The target is a GUN4-like domain-containing protein from Porphyridium: MKLQENNIDSKDNLLEIFKQLNQKEICEQLEQVDSQDAQYLDFLIDILRSRKVSEKNFPTYVDALIYEYVYKHDPALLEAKFKEGLLILQSESNVNYQDLQNLLINKEFLEADLLTQKKLREVTRLQSREWLYFTDIKKIPSMDLEIIDRLWRIHSLDNFGFSIQKKIWLSVNKDWKQLWSKIGWEVNNQPLRYPNEFTWDINAPKGHLPLFNQLRGVHVLSEIFNHKNCKVDS

The starting design was an 81-residue minibinder: MTLKEILEEIKKLPPEEQLEGLEEITEEILENGTKEDYELFLKIAKEAYKKYQEERGEDEDENEVKFLFFSPSEIEILEKR

The predicted pose of the binder on its target:
């Protein structure tokens, strides 16, 4: 796509086009343009700003796709012209999630899963234990859980995240066995062996990631689903 | 100590500490526990969880206590012993 330095009408037209496109079409639209065109990358950043206002600071995977495209071709431009980012990554508990976002942008899902576990232990102030008990889940601040879930969702085309797992769980009438099967944590009534039997890319079943607490206890996951900020979106 | 002896020591603790102690031995129950060890585990867990919820003013949830500690496939293994 060739864009000249134009008025706001050109930006509004592109914004409207992205609203009508599915995931595949957005990728195709982004790949059709010369990535060396700084004017185009700058225009994409203006779209991110406009969408941040119209989406009321609630990013979707569309925002993440645009952000990832700019990140791939000129990450310094994002730092210079979109410093606010897609969402606030510093929690009130003083935990920062920029490292998690970077792993997810780069599709390093195994490392992102390990880091998710570490962040959850950090915000619950575990000192020596390597996994969470269900009694620890109530200690997770709402903001931290929302940041983690949002990052997993928007950087995985809405395929991954605790709230995606909750949506599937509800769709099977809260049947834990069916949930495990549908999200691919079990095949032929056999649990998968961590880490090599799991799928660490976007081709994994919907809801496959994150692997919470390395599959310990369904009630740990149930407490996450009941957390006030684990919300299922339509 | 045997798993039975460990479980009896756990039972002496306050409810939240009982639940945490049970969490620490789930792998041992899976690997080396007898059917009787598992049944005692669940009995202790059920009583501790009920008291834990009462102390926090929480409504009793409908989930079976075994799902606090084990995945569905692990439960199938344990229940077939």
């Amino acid at each position: 796509m060739k864009l000249q330095e134009n008025n706001i009408d050109s930006k509004d037209n592109l914004l409207e086009i992205f609203k009508q496109l599915n995931q595949k079409e957005i990728c195709e639209q982004l790949e059709q343009v010369d990535s060396q065109d700084a004017q185009y990358l700058d225009f994409l950043i203006d779209i991110l700003r406009s969408r941040k206002v119209s989406e009321k600071n609630f990013p979707t995977y569309v925002d993440a796709l645009i952000y990832e495209y700019v990140y791939k071709h000129d990450p310094a431009l994002l730092e210079a012209k979109f410093k606010e980012g897609l969402l606030i990554l510093q929690s009130e508990s003083n935990v920062n999630y920029q490292d998690l976002q970077n792993l997810l942008i780069n599709k390093e899902f195994l490392e992102a899963d390990l880091l998710t576990q570490k962040k959850l232990r950090e915000v619950t102030r575990l000192q020596s234990r390597e996994w969470l008990y269900f009694t620890d889940i109530k200690k997770i601040p709402s903001m931290d859980l929302e940041i983690i879930d949002r990052l997993w969702r928007i950087h995985s085309l809405d395929n991954f995240g605790f709230s995606i797992q909750k949506k599937i769980w509800l769709s099977v009438n809260k049947d834990w066995k069916q949930l495990w099967s549908k999200i691919g944590w079990e095949v032929n009534n056999q649990p998968l062996r961590y880490p090599n039997e799991f799928t660490w890319d976007i081709n994994a079943p919907k809801g496959h990631l994150p692997l919470f607490n390395q599959l310990r206890g369904v009630h740990v996951l149930s407490e996450i689903f009941n957390h006030k900020n684990c919300k299922v979106d339509s | 100590m045997t798993l039975k002896e460990i479980l009896e020591e756990i039972k002496k603790l306050p409810p939240e500490e009982q639940l945490e102690g049970l969490e620490e031995i789930t792998e041992e129950i899976l690997e080396n526990g007898t059917k009787e060890d598992y049944e005692l585990f669940l009995k202790i867990a059920k009583e501790a969880y009920k008291k834990y919820q009462e102390e926090r003013g929480e409504d009793e949830d409908e989930n079976e206590v075994k799902f606090l500690f084990f995945s569905p496939s692990e439960i199938e293994i344990l229940e077939k012993r």

The site combined aromatic side chains (Y133, F134, W176, W180), charged ones (K138, K177, E223) and an R216–V218 loop running into H219. Residues numbered above 100 are always the target's, and the rest are the binder's. Initially, binder helix 2 lay against Y133 and F134, helix 4 made backbone hydrogen bonds with V218 and H219, and helix 5 began beside the tryptophans.

All structures and binding changes here were computed, not measured in the lab. Each step mutated the parent, meaning the best design up to that point.

## Step 1: E24Q + P72E

With E24Q + P72E, predicted association with the target seemed to deteriorate. E24 had hydrogen-bonded to Y133, and P72 had rested against W176, K177 and W180. The variant could not be placed reliably, so its contacts are unknown. Putting a flexible acid in place of a compact ring beside the tryptophans may have hurt, but neither mutation was tested alone.

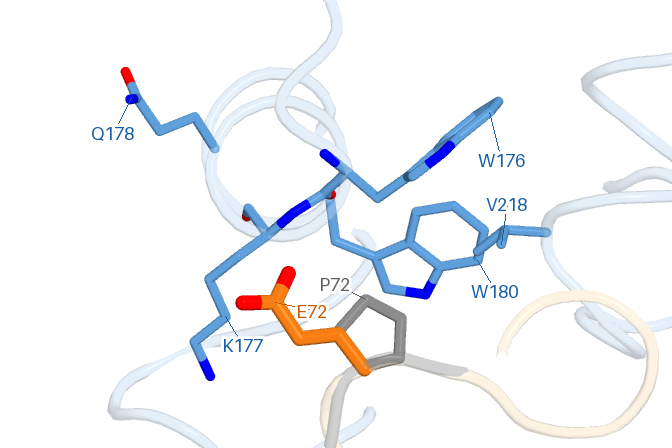
P72E near W176, K177 and W180, overlaid on the parent's pose, with the old side chain gray, the new one orange and target residues blue. Throughout, dashed lines are the polar contacts of just the one model drawn; some don't hold up in repeat predictions, and the text doesn't count them.

## Step 2: E23D + F67R

Honestly, the E23D + F67R mutant looked like a step backward in predicted binding. E23 had leaned on Y133, while F67 had packed against W176 and V218 and made backbone hydrogen bonds with V218 and H219. Again, no trustworthy pose emerged. A charged arginine in that nonpolar spot is a plausible culprit.

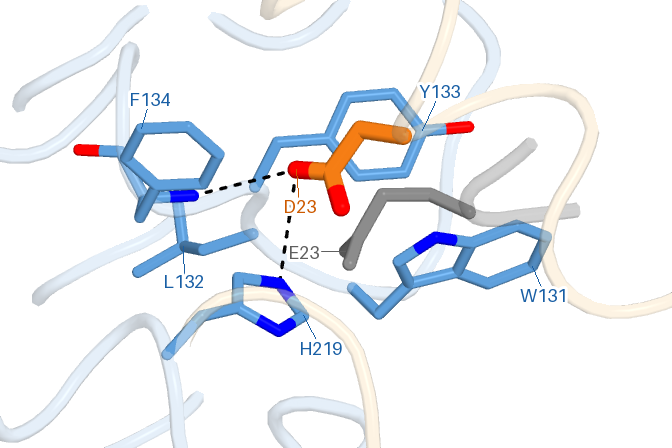
E23D with target Y133, F134 and H219.

## Step 3: E27S + L68I

The expected effect of E27S + L68I on affinity was essentially none. Serine replaced E27's salt bridge to R216 with a hydrogen bond, and I68 kept the leucine's contact with H219 while also reaching F134. Either both were tolerated or their effects canceled. The starting design remained the parent.

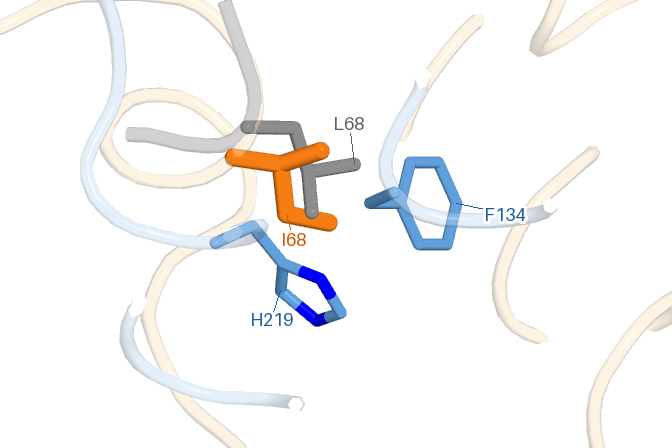
L68I beside target F134 and H219.

## Step 4: Y49K

Compared with the parent, the binder carrying Y49K showed a large gain in predicted affinity. On helix 3, Y49 had packed against F134. The lysine instead hydrogen-bonded to H219 and formed a salt bridge with E223, suggesting that a long, positive side chain suited this polar patch.

Y52 now covered F134, L19 reached H219, and N63 bonded to the K174 backbone, although F67 and P72 gave up some contacts. Y49K was carried forward.

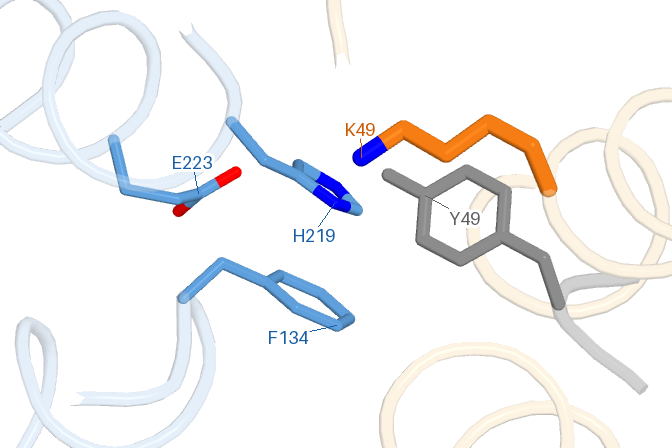
Y49K with target F134, H219 and E223.

## Step 5: K49R

K49R was expected to lower affinity for the target. The arginine only brushed H219, losing the lysine's hydrogen bond and its salt bridge to E223, while N63 switched from K174 to W176. The charge was unchanged, so the bulkier tip presumably failed to find its partners in this background. Lysine stayed.

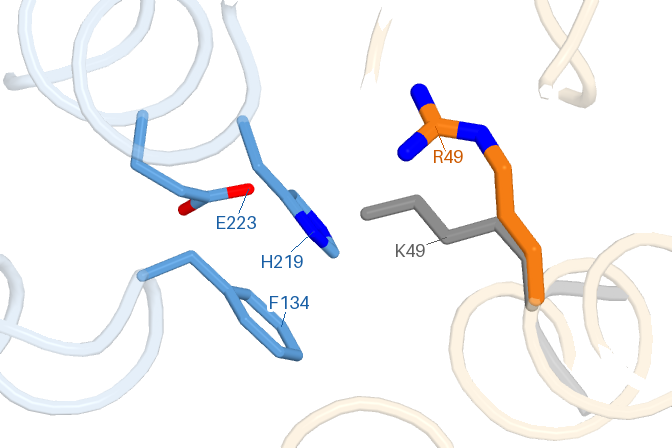
K49R with target F134, H219 and E223.

## Step 6: L68I + S71T

What L68I + S71T did to predicted binding was reduce it. I68 picked up F134 but lost the backbone bond to V218. In the loop after helix 4, S71 had packed on W180 and made a backbone bond to R216, whereas T71 merely grazed W180. K49 also lost its links to H219 and E223.

Both new side chains branch close to the backbone, which may have disturbed this segment. Since L68I had been part of a neutral pair earlier, I suspect S71T, though the parent differed.

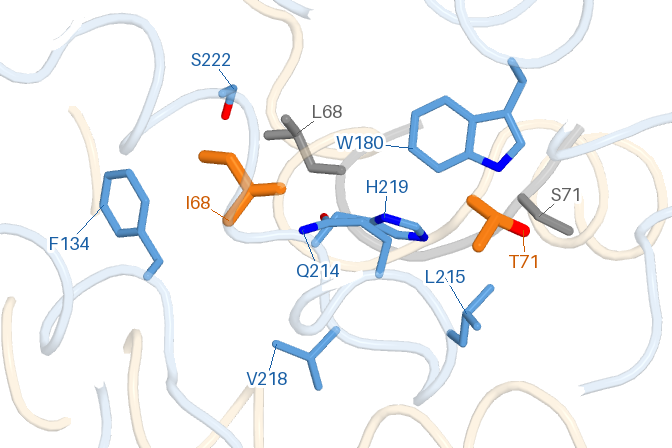
L68I + S71T with target F134, W180, V218 and H219.

## Step 7: Y52F + F67V + L68F

With Y52F + F67V + L68F, modelled association seemed to deteriorate sharply, and no dependable pose remained. Y52 had covered F134, F67 had lain against W176, and the backbone of 67 and 68 had paired with V218 and H219. All the replacements were hydrophobic, so shape probably mattered, but the blame can't be divided.

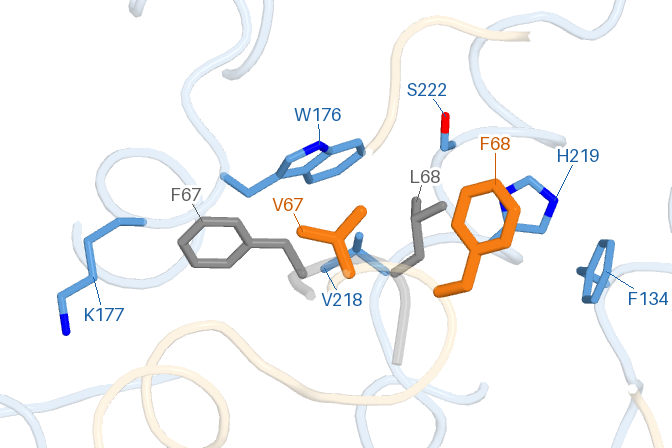
F67V + L68F with target F134, W176, V218 and H219.

## Step 8: F69G

Honestly, F69G looked like a big step backward in the prediction. F69 had made only glancing contact with R216, G217 and H219, and glycine likewise just skimmed the loop, so direct contacts explain little.

Elsewhere, L19 and E23 lost H219, E20 lost its hydrogen bond to T135, and the acids E20 and D61 ended up near D136 and E223. My inference is that the ring supported the binder's own packing, or that glycine loosened helix 4.

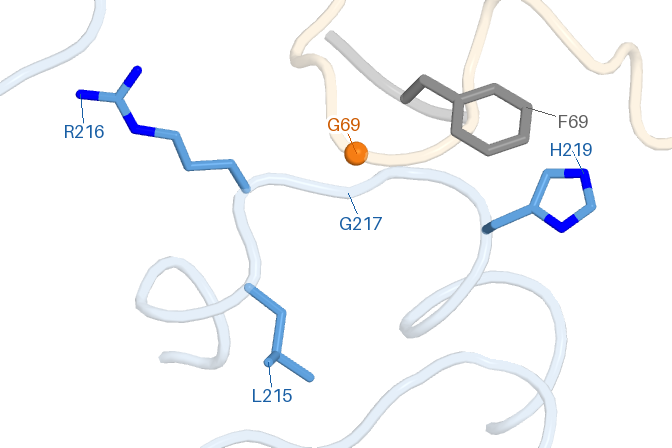
F69G beside target L215, R216, G217 and H219.

## Step 9: Y52W + R56E

The predicted effect of Y52W + R56E on affinity was strongly detrimental. On helix 3, W52 extended the tyrosine's packing from F134 to T135 and K138. E56 formed a salt bridge with K138, where R56 had lacked a steady partner. N63 did lose K174 and W176, but the contacts don't really explain so large a drop. Added contacts were no guarantee of a better design.

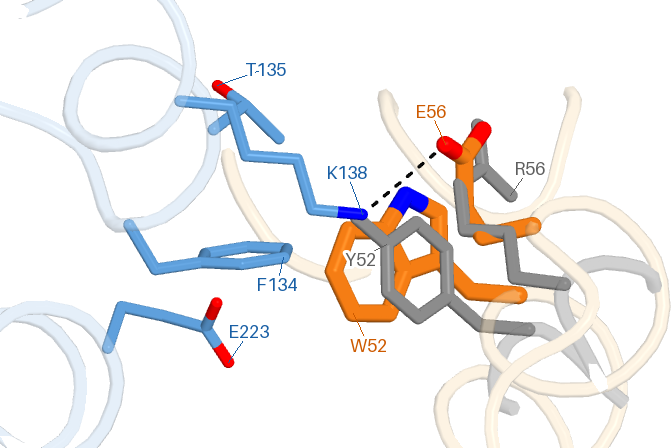
Y52W + R56E with target F134, T135, K138 and E223.

## Step 10: E23D + E64Q + S73G

Relative to the parent, the binder carrying E23D + E64Q + S73G showed a gain in predicted affinity. D23 kept its hold on H219 but let go of Y133. E64 had had no regular partner, whereas Q64 packed against D175 and W176 and hydrogen-bonded to the W176 backbone. G73 largely gave up the serine's contacts with E186 and P191.

A neutral amide plausibly sits beside acidic D175 more comfortably than glutamate, though no mutation was isolated. New salt bridges also joined E16 to K138 and R56 to E223. All three mutations were carried forward, which points toward F67R as the trouble in step 2.

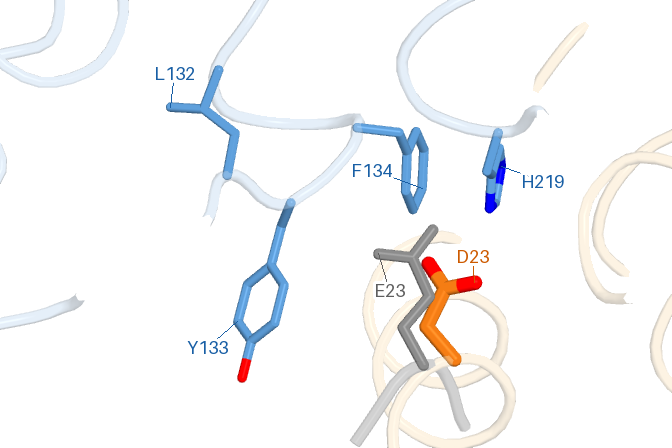
E23D with target Y133, F134 and H219.

## Step 11: E27D + K49R

E27D + K49R was expected to raise affinity. E27 had by now drifted to the fringe of R216, and the shorter aspartate restored the salt bridge. R49 kept the lysine's pairing with E223 and added a hydrogen bond to S222, while E20 gained packing on F134.

K49R alone had scored as a loss in step 5, when it missed E223. Its value may depend on the surrounding residues, or E27D may have supplied the gain. This became the parent.

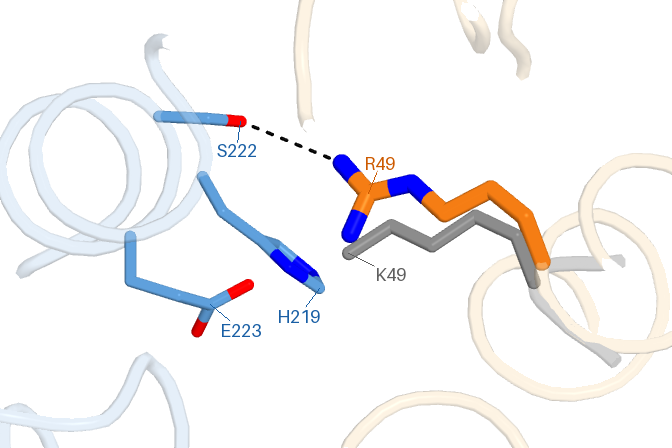
K49R with target H219, S222 and E223.

## Step 12: R49Y + Q53K + F67Y

What R49Y + Q53K + F67Y did to computed binding was weaken it. Back as tyrosine, position 49 lost the E223 salt bridge and only grazed S222. K53 scarcely reached N226, where Q53 had made no lasting contact, and Y67 reproduced the phenylalanine's contacts. Y52 picked up E223, apparently without making up the difference. Given step 4, losing the positive charge at 49 is the likeliest cause.

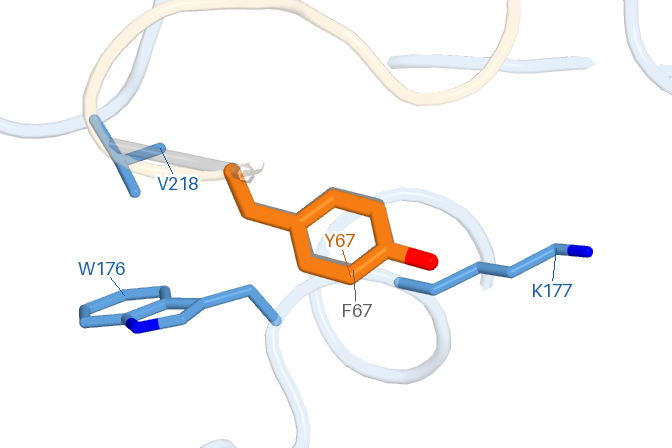
F67Y with target W176, K177 and V218.

## Step 13: S71Y

With S71Y, predicted association seemed to deteriorate badly. The serine had nestled against W180, but the tyrosine found no stable contact. The whole binder shifted, and E74 stopped packing on R216. Taken with the threonine in step 6, this suggests the loop had little room for anything larger than serine.

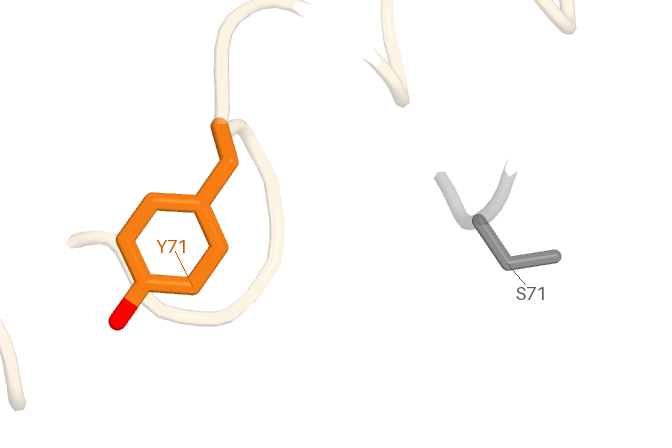
S71Y, with the old binder overlaid on the new pose and no target residue near enough to draw.

## Step 14: E16W + F69E + E74V

Honestly, E16W + F69E + E74V looked like a major setback for predicted binding, with no credible placement on the target. The mutations removed the acids that had paired with K138 (E16) and R216 (E74), along with the F69 ring that now rested on H219. Any of these could have mattered, and step 8 had already flagged F69 as sensitive.

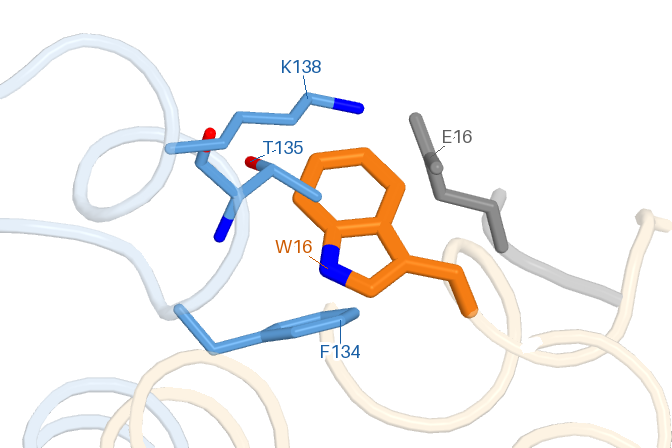
E16W overlaid on the parent's pose, near target F134, T135 and K138.

## Step 15: E24D + E76Y

The expected effect of E24D + E76Y on affinity was severely detrimental, and the pose was left uncertain. E24 had both packed against and hydrogen-bonded to Y133, while E76, on helix 5, had hardly met N189. Aspartate may have been too short for Y133. Step 1 also altered E24 and lost ground, but each time another mutation came along.

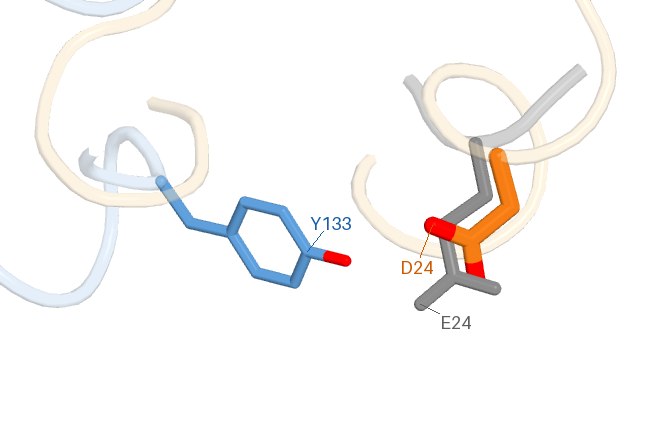
E24D overlaid on the parent's pose, beside target Y133.

## Step 16: F67Y

Compared with the parent, the binder carrying F67Y showed no real change in predicted affinity. Tyrosine packed on W176 and K177 and kept the backbone bond to V218, just as phenylalanine had. The hydroxyl appeared harmless, which shifts suspicion in step 12 onto the other mutations. F67 stayed.

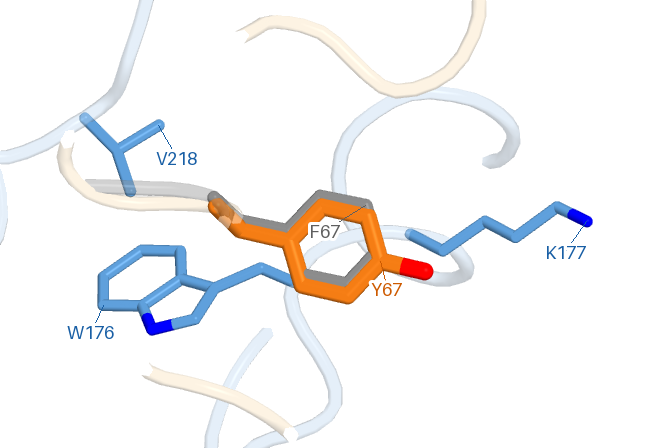
F67Y against target W176, K177 and V218.

## Step 17: T26L + Q64F + E74A

T26L + Q64F + E74A was expected to lower affinity greatly. On helix 2, L26 packed against R216 more fully than threonine had, but A74 lost the salt bridge to it. F64 kept none of the glutamine's contacts with D175 and W176. R49 also parted from E223, and F67 from W176. The extra nonpolar surface apparently could not replace the polar pairings.

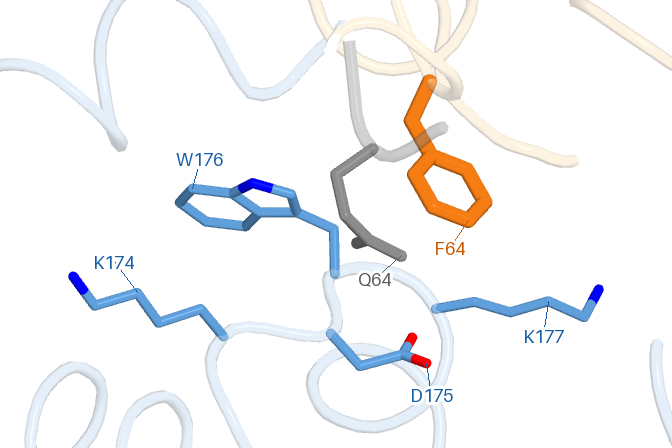
Q64F with target K174, D175, W176 and K177.

## What this target wants

The best design overall came from step 11. It carried E23D + E27D + Y49R + E64Q + S73G and was predicted to bind far better than the start, with a confidently modelled interface.

Its sequence: MTLKEILEEIKKLPPEEQLEGLDEITDEILENGTKEDYELFLKIAKEARKKYQEERGEDEDENQVKFLFFSPGEIEILEKR

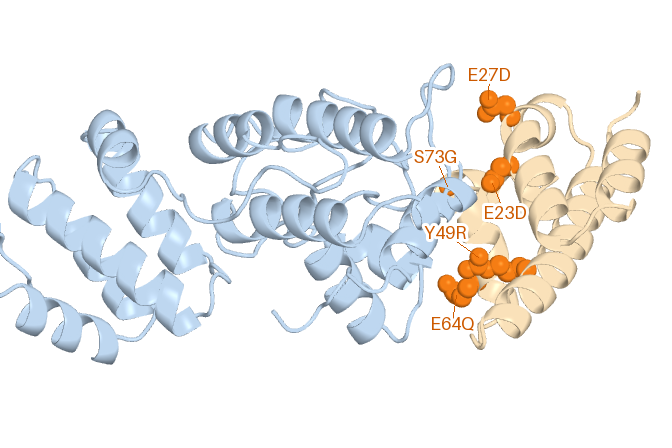
The final complex, with the target pale blue, the binder pale orange and side chains that differ from the start as orange spheres.

The predictions most clearly favor a long, positive side chain at binder position 49 that reaches E223, with lysine or arginine preferred depending on the background. They also favor an aromatic at 67 against W176 and K177, phenylalanine at 69, and a small serine at 71 beside W180. The backbone of 67 and 68 should stay paired with V218 and H219.

With less certainty, since these positions only changed in groups, they favor acids at 16 (for K138), 23 (H219), and 27 and 74 (R216). The same goes for glutamate at 24 on Y133, tyrosine at 52 on F134, glutamine at 64 by D175 and W176, and proline at 72 on W180.

The predictions argue against bulk at 71, removing the ring at 67 or 69, and trading paired polar residues for hydrophobic ones.